# Reshaping a minibinder against a secreted protein

A tyrosine sits on a strand of the target, a secreted protein, with leucine and valine nearby and charged side chains around them. The starting 63-residue minibinder meets this surface with its second and third helices.

Target sequence, possibly a single domain: MRGRTGYRVRAAGAAAGLLLAGAAHAASYEFVPAPQADLNRVYRVDKATGEVISCQYGLQENTIGTTLCFGPGEGAGPQAPSEYGLVASRHLREAGVFRVNHRTGAMSICYVLDDAVVCTPQGNAGSEAPRTGAAPTPATKP

Starting binder: FTIEEVGLPPEDLEAFEEAIRYGKQNPGLPERIRLQIMMKDTLREKYGLTSNEADYVIRELRK

The two are predicted to dock like this:
Amino acid sequence: MRGRTGYRVRAAGAAAGLLLAGAAHAASYEFVPAPQADLNRVYRVDKATGEVISCQYGLQENTIGTTLCFGPGEGAGPQAPSEYGLVASRHLREAGVFRVNHRTGAMSICYVLDDAVVCTPQGNAGSEAPRTGAAPTPATKP
Amino acid sequence: FTIEEVGLPPEDLEAFEEAIRYGKQNPGLPERIRLQIMMKDTLREKYGLTSNEADYVIRELRK
């Protein structure tokens, strides 16, 4: 009497262990030069936090040949965690670089102002409220 | 390079100093950026400065 087995059961229960050790949050930065050829300034963004700083070489006699850096000021500090980057504008006279949020599409323009990096409030054409650029406060007369 | 080498006329120097003073009163970030852009444009176009030199002049006047 011949026994017959018709079943091939794949016991391929190789449980891939959960490898969380690879989820490191190593600091990662992106660097973009200011767009003007006659401006020796480079911006740095923390790709996780959106913190922006900037550095240039020294322009005064006591700083020539050194690195001068400007820390985060208004709007340039850490933001909501995301994926941030920098995009330089192509306008040779306007010196700003855009901080971009790759996950939301929000952008803000960053400059060095008053010895710190400043970034304007974020804009997002899909859902952002209008920026506050509509209220000029002209000096009495230039 | 020094501020004296630029040779700013007194009326232009006064205008820059007034703009800087107004910016220090914190009229909001967009206005402070606009004032800096305007001053740098004037320094580049009227006085032939580079962007680096214009930044230096504004920083010195701000002291």

Every structure and binding outcome here is a computer prediction, not a measurement. All mutations are in the binder, and each variant is built on and compared with the incumbent, the best design so far.

## I33L+N52Q

Q: What does I33L+N52Q do?

A: Predicted affinity increases, and both mutations are kept. On helix 3, Q52 preserves the backbone hydrogen bond with target D38 and reaches the backbone of target Y57. On helix 2, L33 still touches target Y111 but leaves V118. Neither mutation can be credited alone.

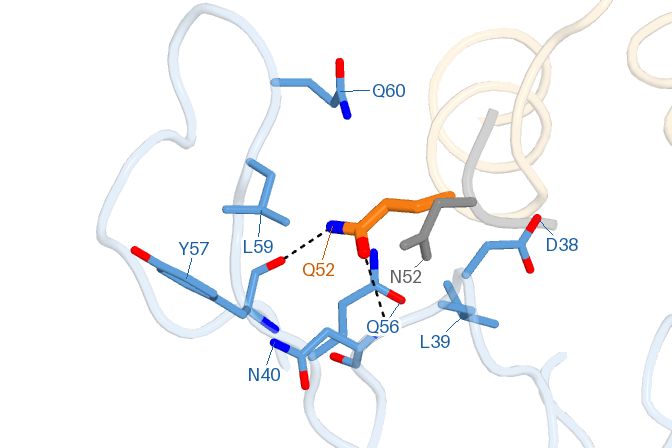
N52Q (old side chain gray, new orange) with target residues in blue, including D38, N40 and Y57. Each close-up shows one of several predicted models, with close polar atoms joined by dashes; the description keeps to bonds found in a majority of the models.

## I3V+E53Q+R62S

Q: How does I3V+E53Q+R62S fare?

A: It is predicted to weaken binding. Binder positions 3 and 53 had little or no contact, so the likeliest cost is R62's salt bridge with target D114.

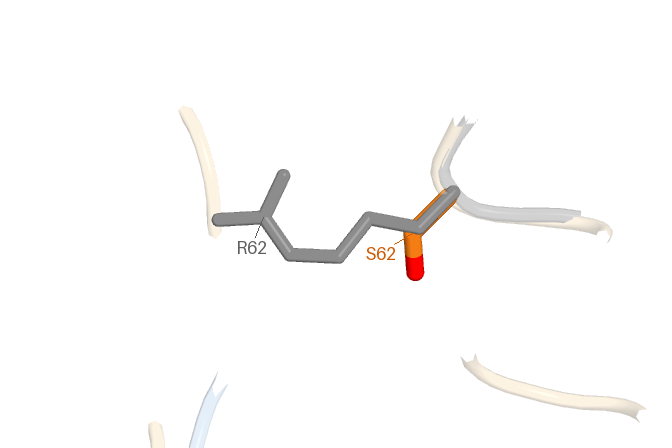
R62S, with the old binder overlaid on the new pose and no target residue near enough to draw.

## Q36F+R59K

Q: What follows from Q36F+R59K?

A: The modelled interface deteriorates. Phenylalanine cannot make Q36's hydrogen bond to the backbone of target V112. K59 still pairs with target D115, but the binder shifts and its R32 loses target L113 and D114.

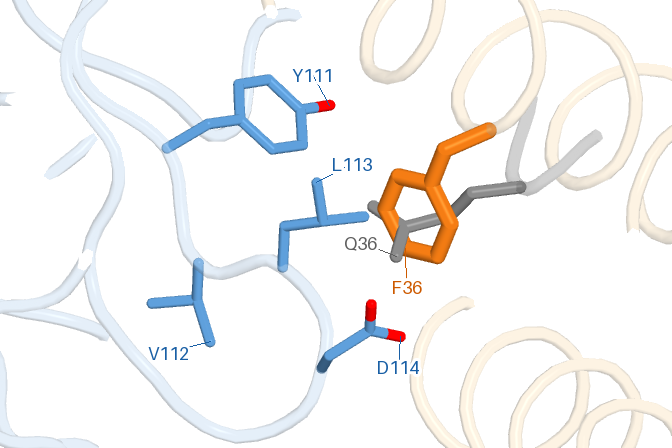
Q36F beside target Y111, V112 and L113.

## L29K+L33R+I37T

Q: What happens when L29K+L33R+I37T makes helix 2 more polar?

A: The result is a predicted loss. R33 and T37 both hydrogen-bond to target E94, but K29 gives up leucine's contacts with target E74 and V118. The new bonds apparently fail to repay the lost packing.

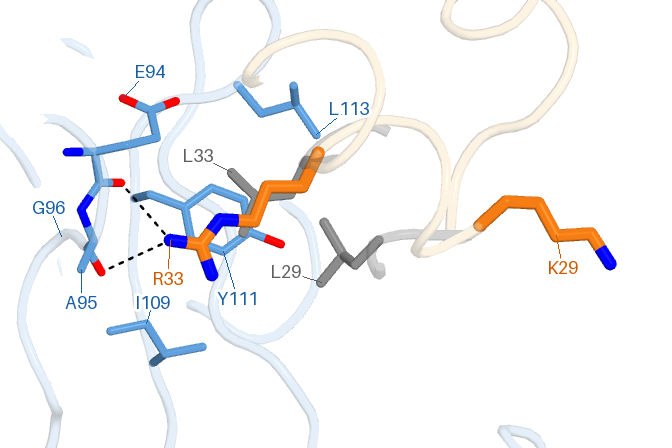
L33R and L29K near target E94, Y111 and L113, with the old binder overlaid on the new pose.

## Q52E+R59W

Q: How does Q52E+R59W compare with the incumbent?

A: Predicted affinity decreases. E52 loses the hydrogen bonds to the backbone of target D38, N40 and Y57, perhaps because glutamate lacks glutamine's donor group. W59 lies against target F70 but forfeits the salt bridge to target D115.

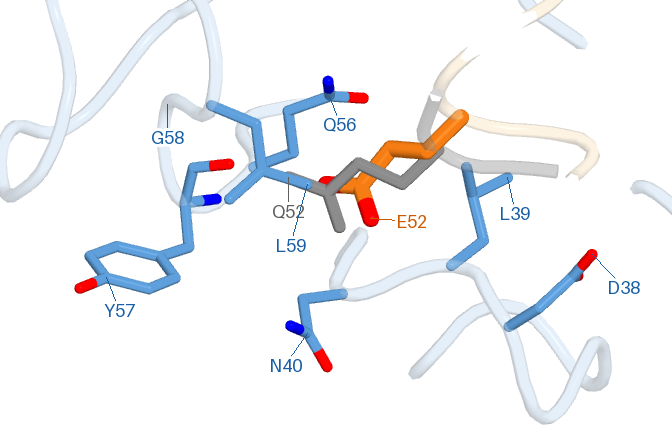
Q52E among target D38, L39, N40, Y57 and L59.

## I37F+E45D

Q: What is the effect of I37F+E45D?

A: The modelled interface improves, making this the incumbent. F37 keeps contact with target E94 and adds Y111, while binder L33 gains target L113. D45 simply preserves the salt bridge to target R93, so aromatic packing is the likelier cause.

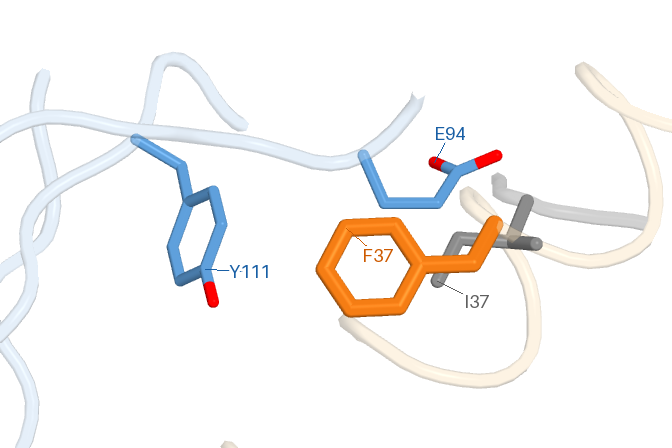
I37F beside target E94 and Y111.

## Y56F+I58V+R62S

Q: Where does Y56F+I58V+R62S lead?

A: Predicted affinity is essentially unchanged, and the incumbent stays. S62 drops the salt bridges to target D114 and D115, and binder positions 56 and 58 make no lasting contact. The pose moves, but the contacts do not clearly explain the tie.

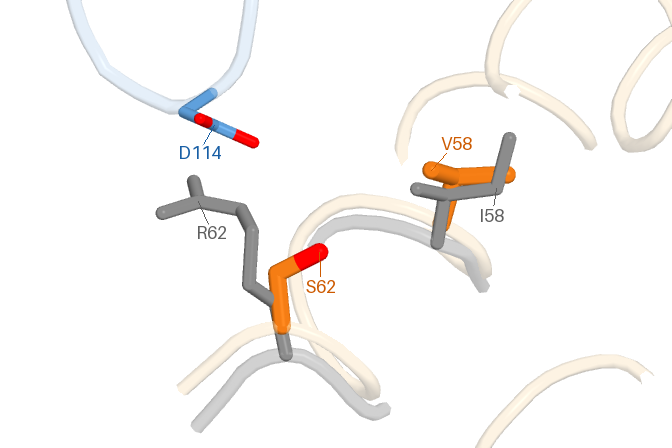
R62S and I58V with target D114, the old binder overlaid on the new pose.

## P30G+E60K

Q: What comes of P30G+E60K?

A: It brings a predicted gain and is carried forward. G30 stays clear of the target, and K60 only grazes target E61. The binder resettles, bringing its S51 against target D38 and its Y56 against target L59. Removing a helix proline or reversing a charge could be responsible.

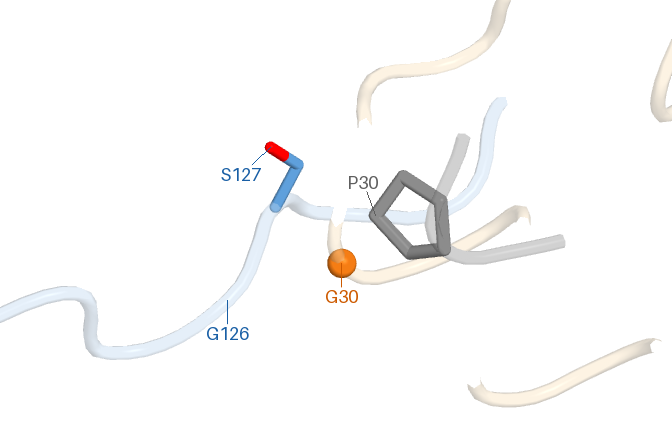
P30G with target G126 and S127.

## L33V+E53R

Q: How does the interface respond to L33V+E53R?

A: Predicted affinity decreases sharply. L33 now spans target Y111, L113 and V118, whereas valine reaches only Y111, and the pose shifts. Binder position 53 is marginal before and after, which points to valine being too short.

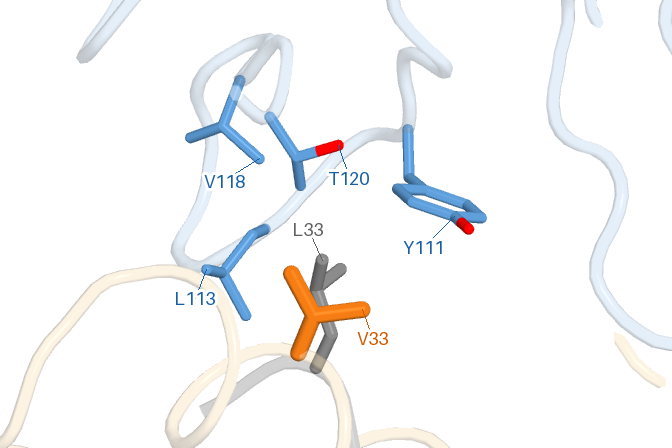
L33V facing target Y111, L113 and V118.

## G23A+Y56F+I58V

Q: What does G23A+Y56F+I58V change?

A: It is predicted to strengthen binding and becomes the incumbent. F56 keeps target L59 and releases Q60, while A23 and V58 lie off the interface, so contacts offer little explanation. Alanine may stabilize helix 1.

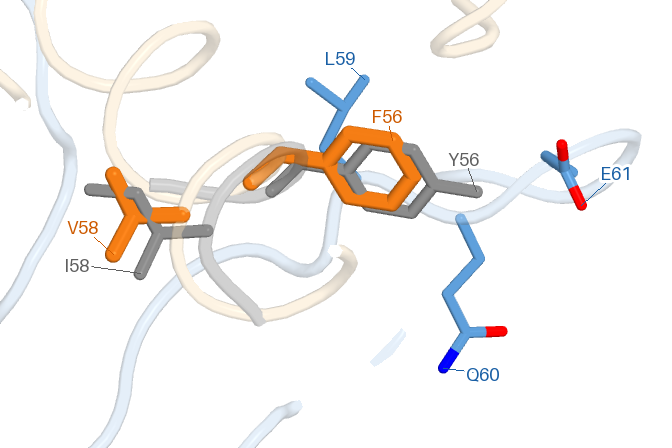
Y56F and I58V with target L59, Q60 and E61.

## D45Q+F56Y

Q: How does D45Q+F56Y turn out?

A: The modelled interface deteriorates. Neutral Q45 cannot form the salt bridge with target R93, and Y56 leaves target L59 to brush Q60. Either loss could matter.

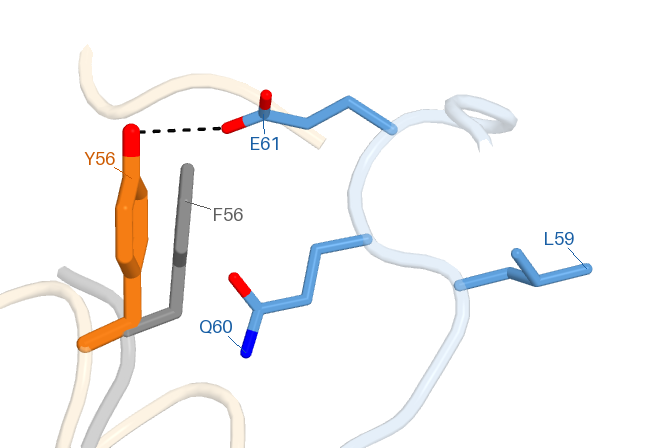
F56Y near target L59, Q60 and E61.

## F37I+Q52N

Q: What if F37I+Q52N restores two starting residues?

A: A predicted loss follows. I37 misses target Y111, and binder L29, L33 and F56 each shed a contact. N52 finds new hydrogen bonds to target L39, Y57 and Q60, which seemingly cannot offset the thinner packing.

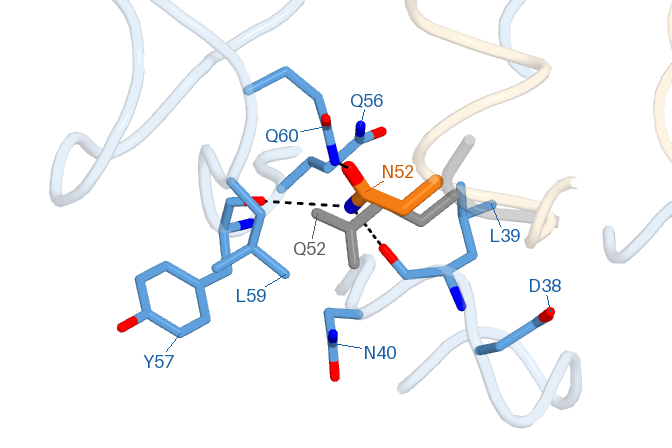
Q52N among target D38, L39, Y57 and Q60.

## L33Y+K60A

Q: What results from L33Y+K60A?

A: The modelled interface deteriorates badly. Y33 abandons target L113 and V118 for E94, and binder F37 loses target Y111, suggesting that the two binder rings compete for space. A60 also removes a salt bridge that K60 now makes with target E61.

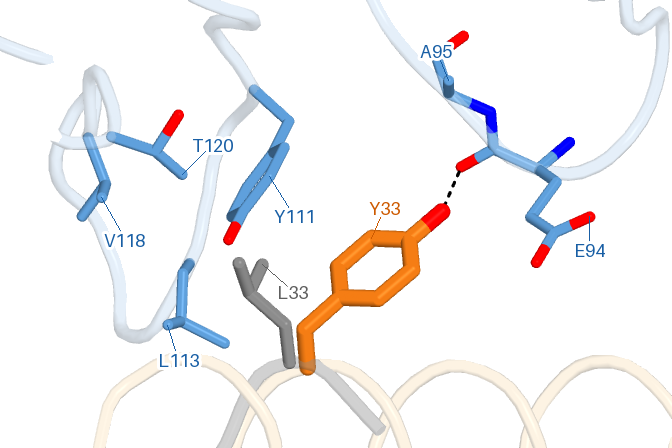
L33Y with target E94, Y111, L113 and V118.

## F1A+F37R+R44G

Q: How does F1A+F37R+R44G perform?

A: It is predicted to weaken binding greatly. R37 trades the ring's packing against target E94 and Y111 for a hydrogen bond to Y111. G44 loses contact with target R93 and may loosen helix 2. Binder F1 was only peripheral.

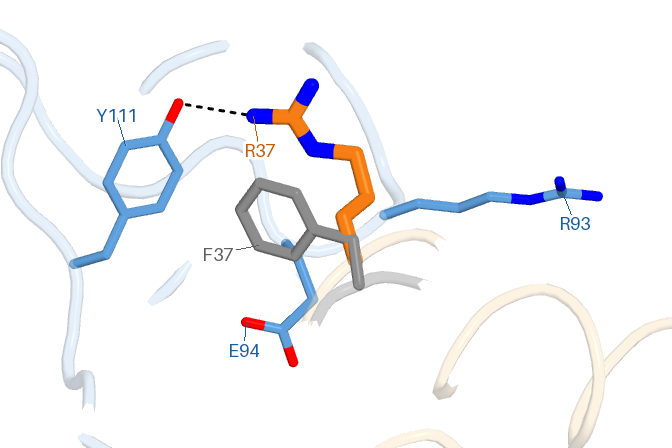
F37R beside target R93, E94 and Y111.

## L33W+D41Y

Q: What do the aromatic side chains of L33W+D41Y do?

A: They bring a large predicted loss. Like tyrosine, W33 leaves target L113 and V118, and binder F37 again parts from target Y111. Y41 also gives up a salt bridge to target R93, so both mutations may contribute.

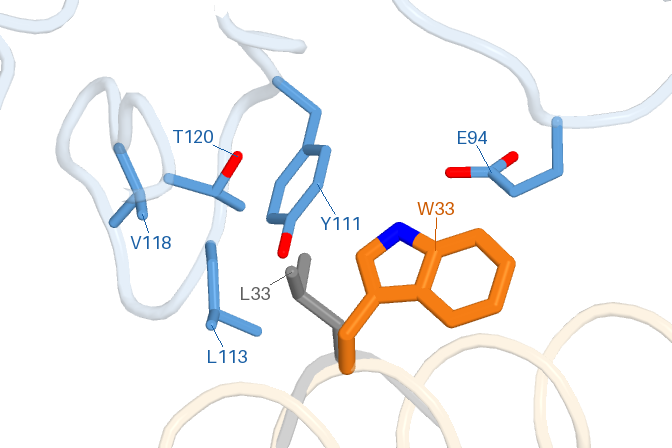
L33W with target E94, Y111, L113 and V118.

## F37I+K40L

Q: What is the outcome of F37I+K40L?

A: Predicted affinity decreases steeply. As in the earlier F37I variant, packing against target Y111, V118 and T120 thins. L40 removes a positive charge near target R41 but makes no stable contact, and any relief of repulsion appears outweighed.

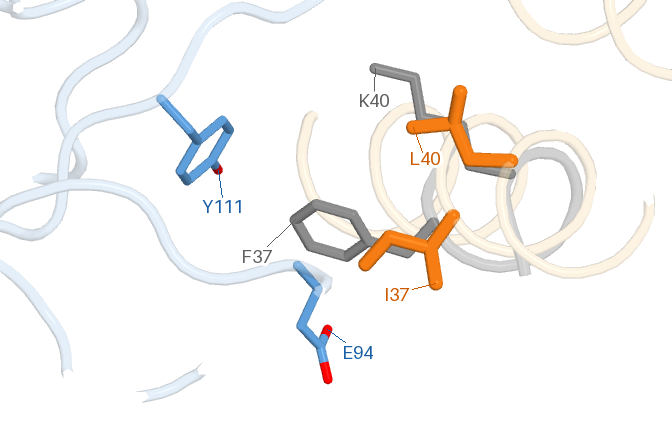
F37I and K40L with target E94 and Y111.

## R44A+R62K

Q: How does R44A+R62K affect the design?

A: It is predicted to weaken binding. K62 keeps the salt bridge to target D114 without arginine's packing, and A44 scarcely reaches target R93. The arginines may therefore supply useful surface, even beside a like charge.

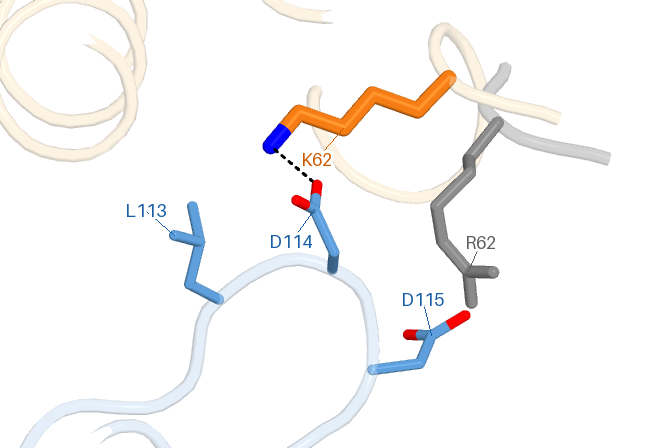
R62K near target L113, D114 and D115.

## T2A+F37V+S51R

Q: What happens with T2A+F37V+S51R?

A: The modelled interface deteriorates severely. R51 gains a salt bridge with target D38, but the binder moves: V37 misses target Y111, and binder L33 slips off target L113 and V118. Binder T2 had hardly any contact, so disrupted helix 2 packing is a plausible cause.

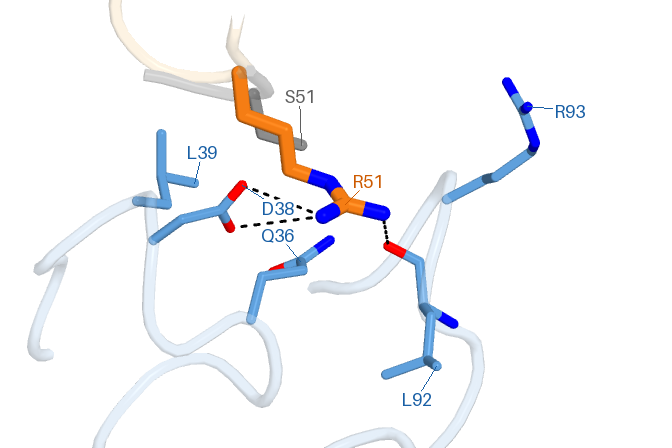
S51R among target Q36, D38, L39 and L92.

## The resulting design

The best design is the incumbent established by G23A+Y56F+I58V. It carries G23A+P30G+I33L+I37F+E45D+N52Q+Y56F+I58V+E60K, with a confidently modelled interface and a large predicted gain over the start.

Final binder: FTIEEVGLPPEDLEAFEEAIRYAKQNPGLGERLRLQFMMKDTLRDKYGLTSQEADFVVRKLRK

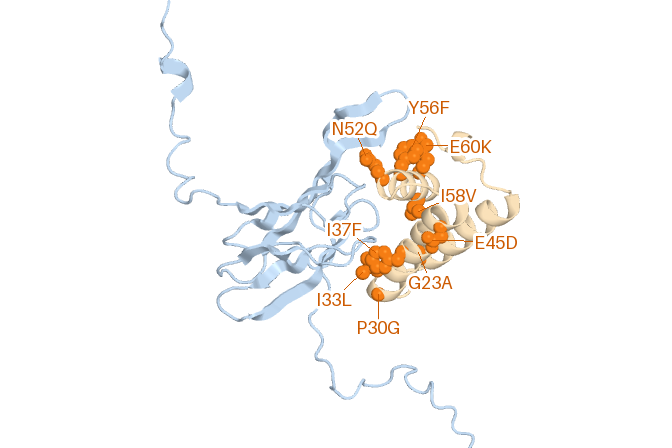
The final complex, with the target pale blue, the binder pale orange and side chains that differ from the start as orange spheres.

## What this target wants

The predictions favor a closely fitted hydrophobic center on helix 2: leucine at binder position 33 across target Y111, L113 and V118, phenylalanine at 37 against target Y111, and leucine at 29 on target V118 and T120. On helix 3, they favor binder Q52 and F56 against target L59, with binder S51 and Q52 hydrogen-bonded to target D38.

Around this center, the favored design matches polar groups. Binder Q36 bonds to the backbone of target V112. Binder R32, R59, K60 and R62 meet the target's acids, while binder D41 and D45 pair with target R93, and binder D55 with target R41.

The predictions disfavor valine, arginine or aromatic rings at binder position 33, smaller or charged residues at 37, and new polar contacts bought at the expense of packing. Because every variant combines mutations, these single-position preferences remain inferences.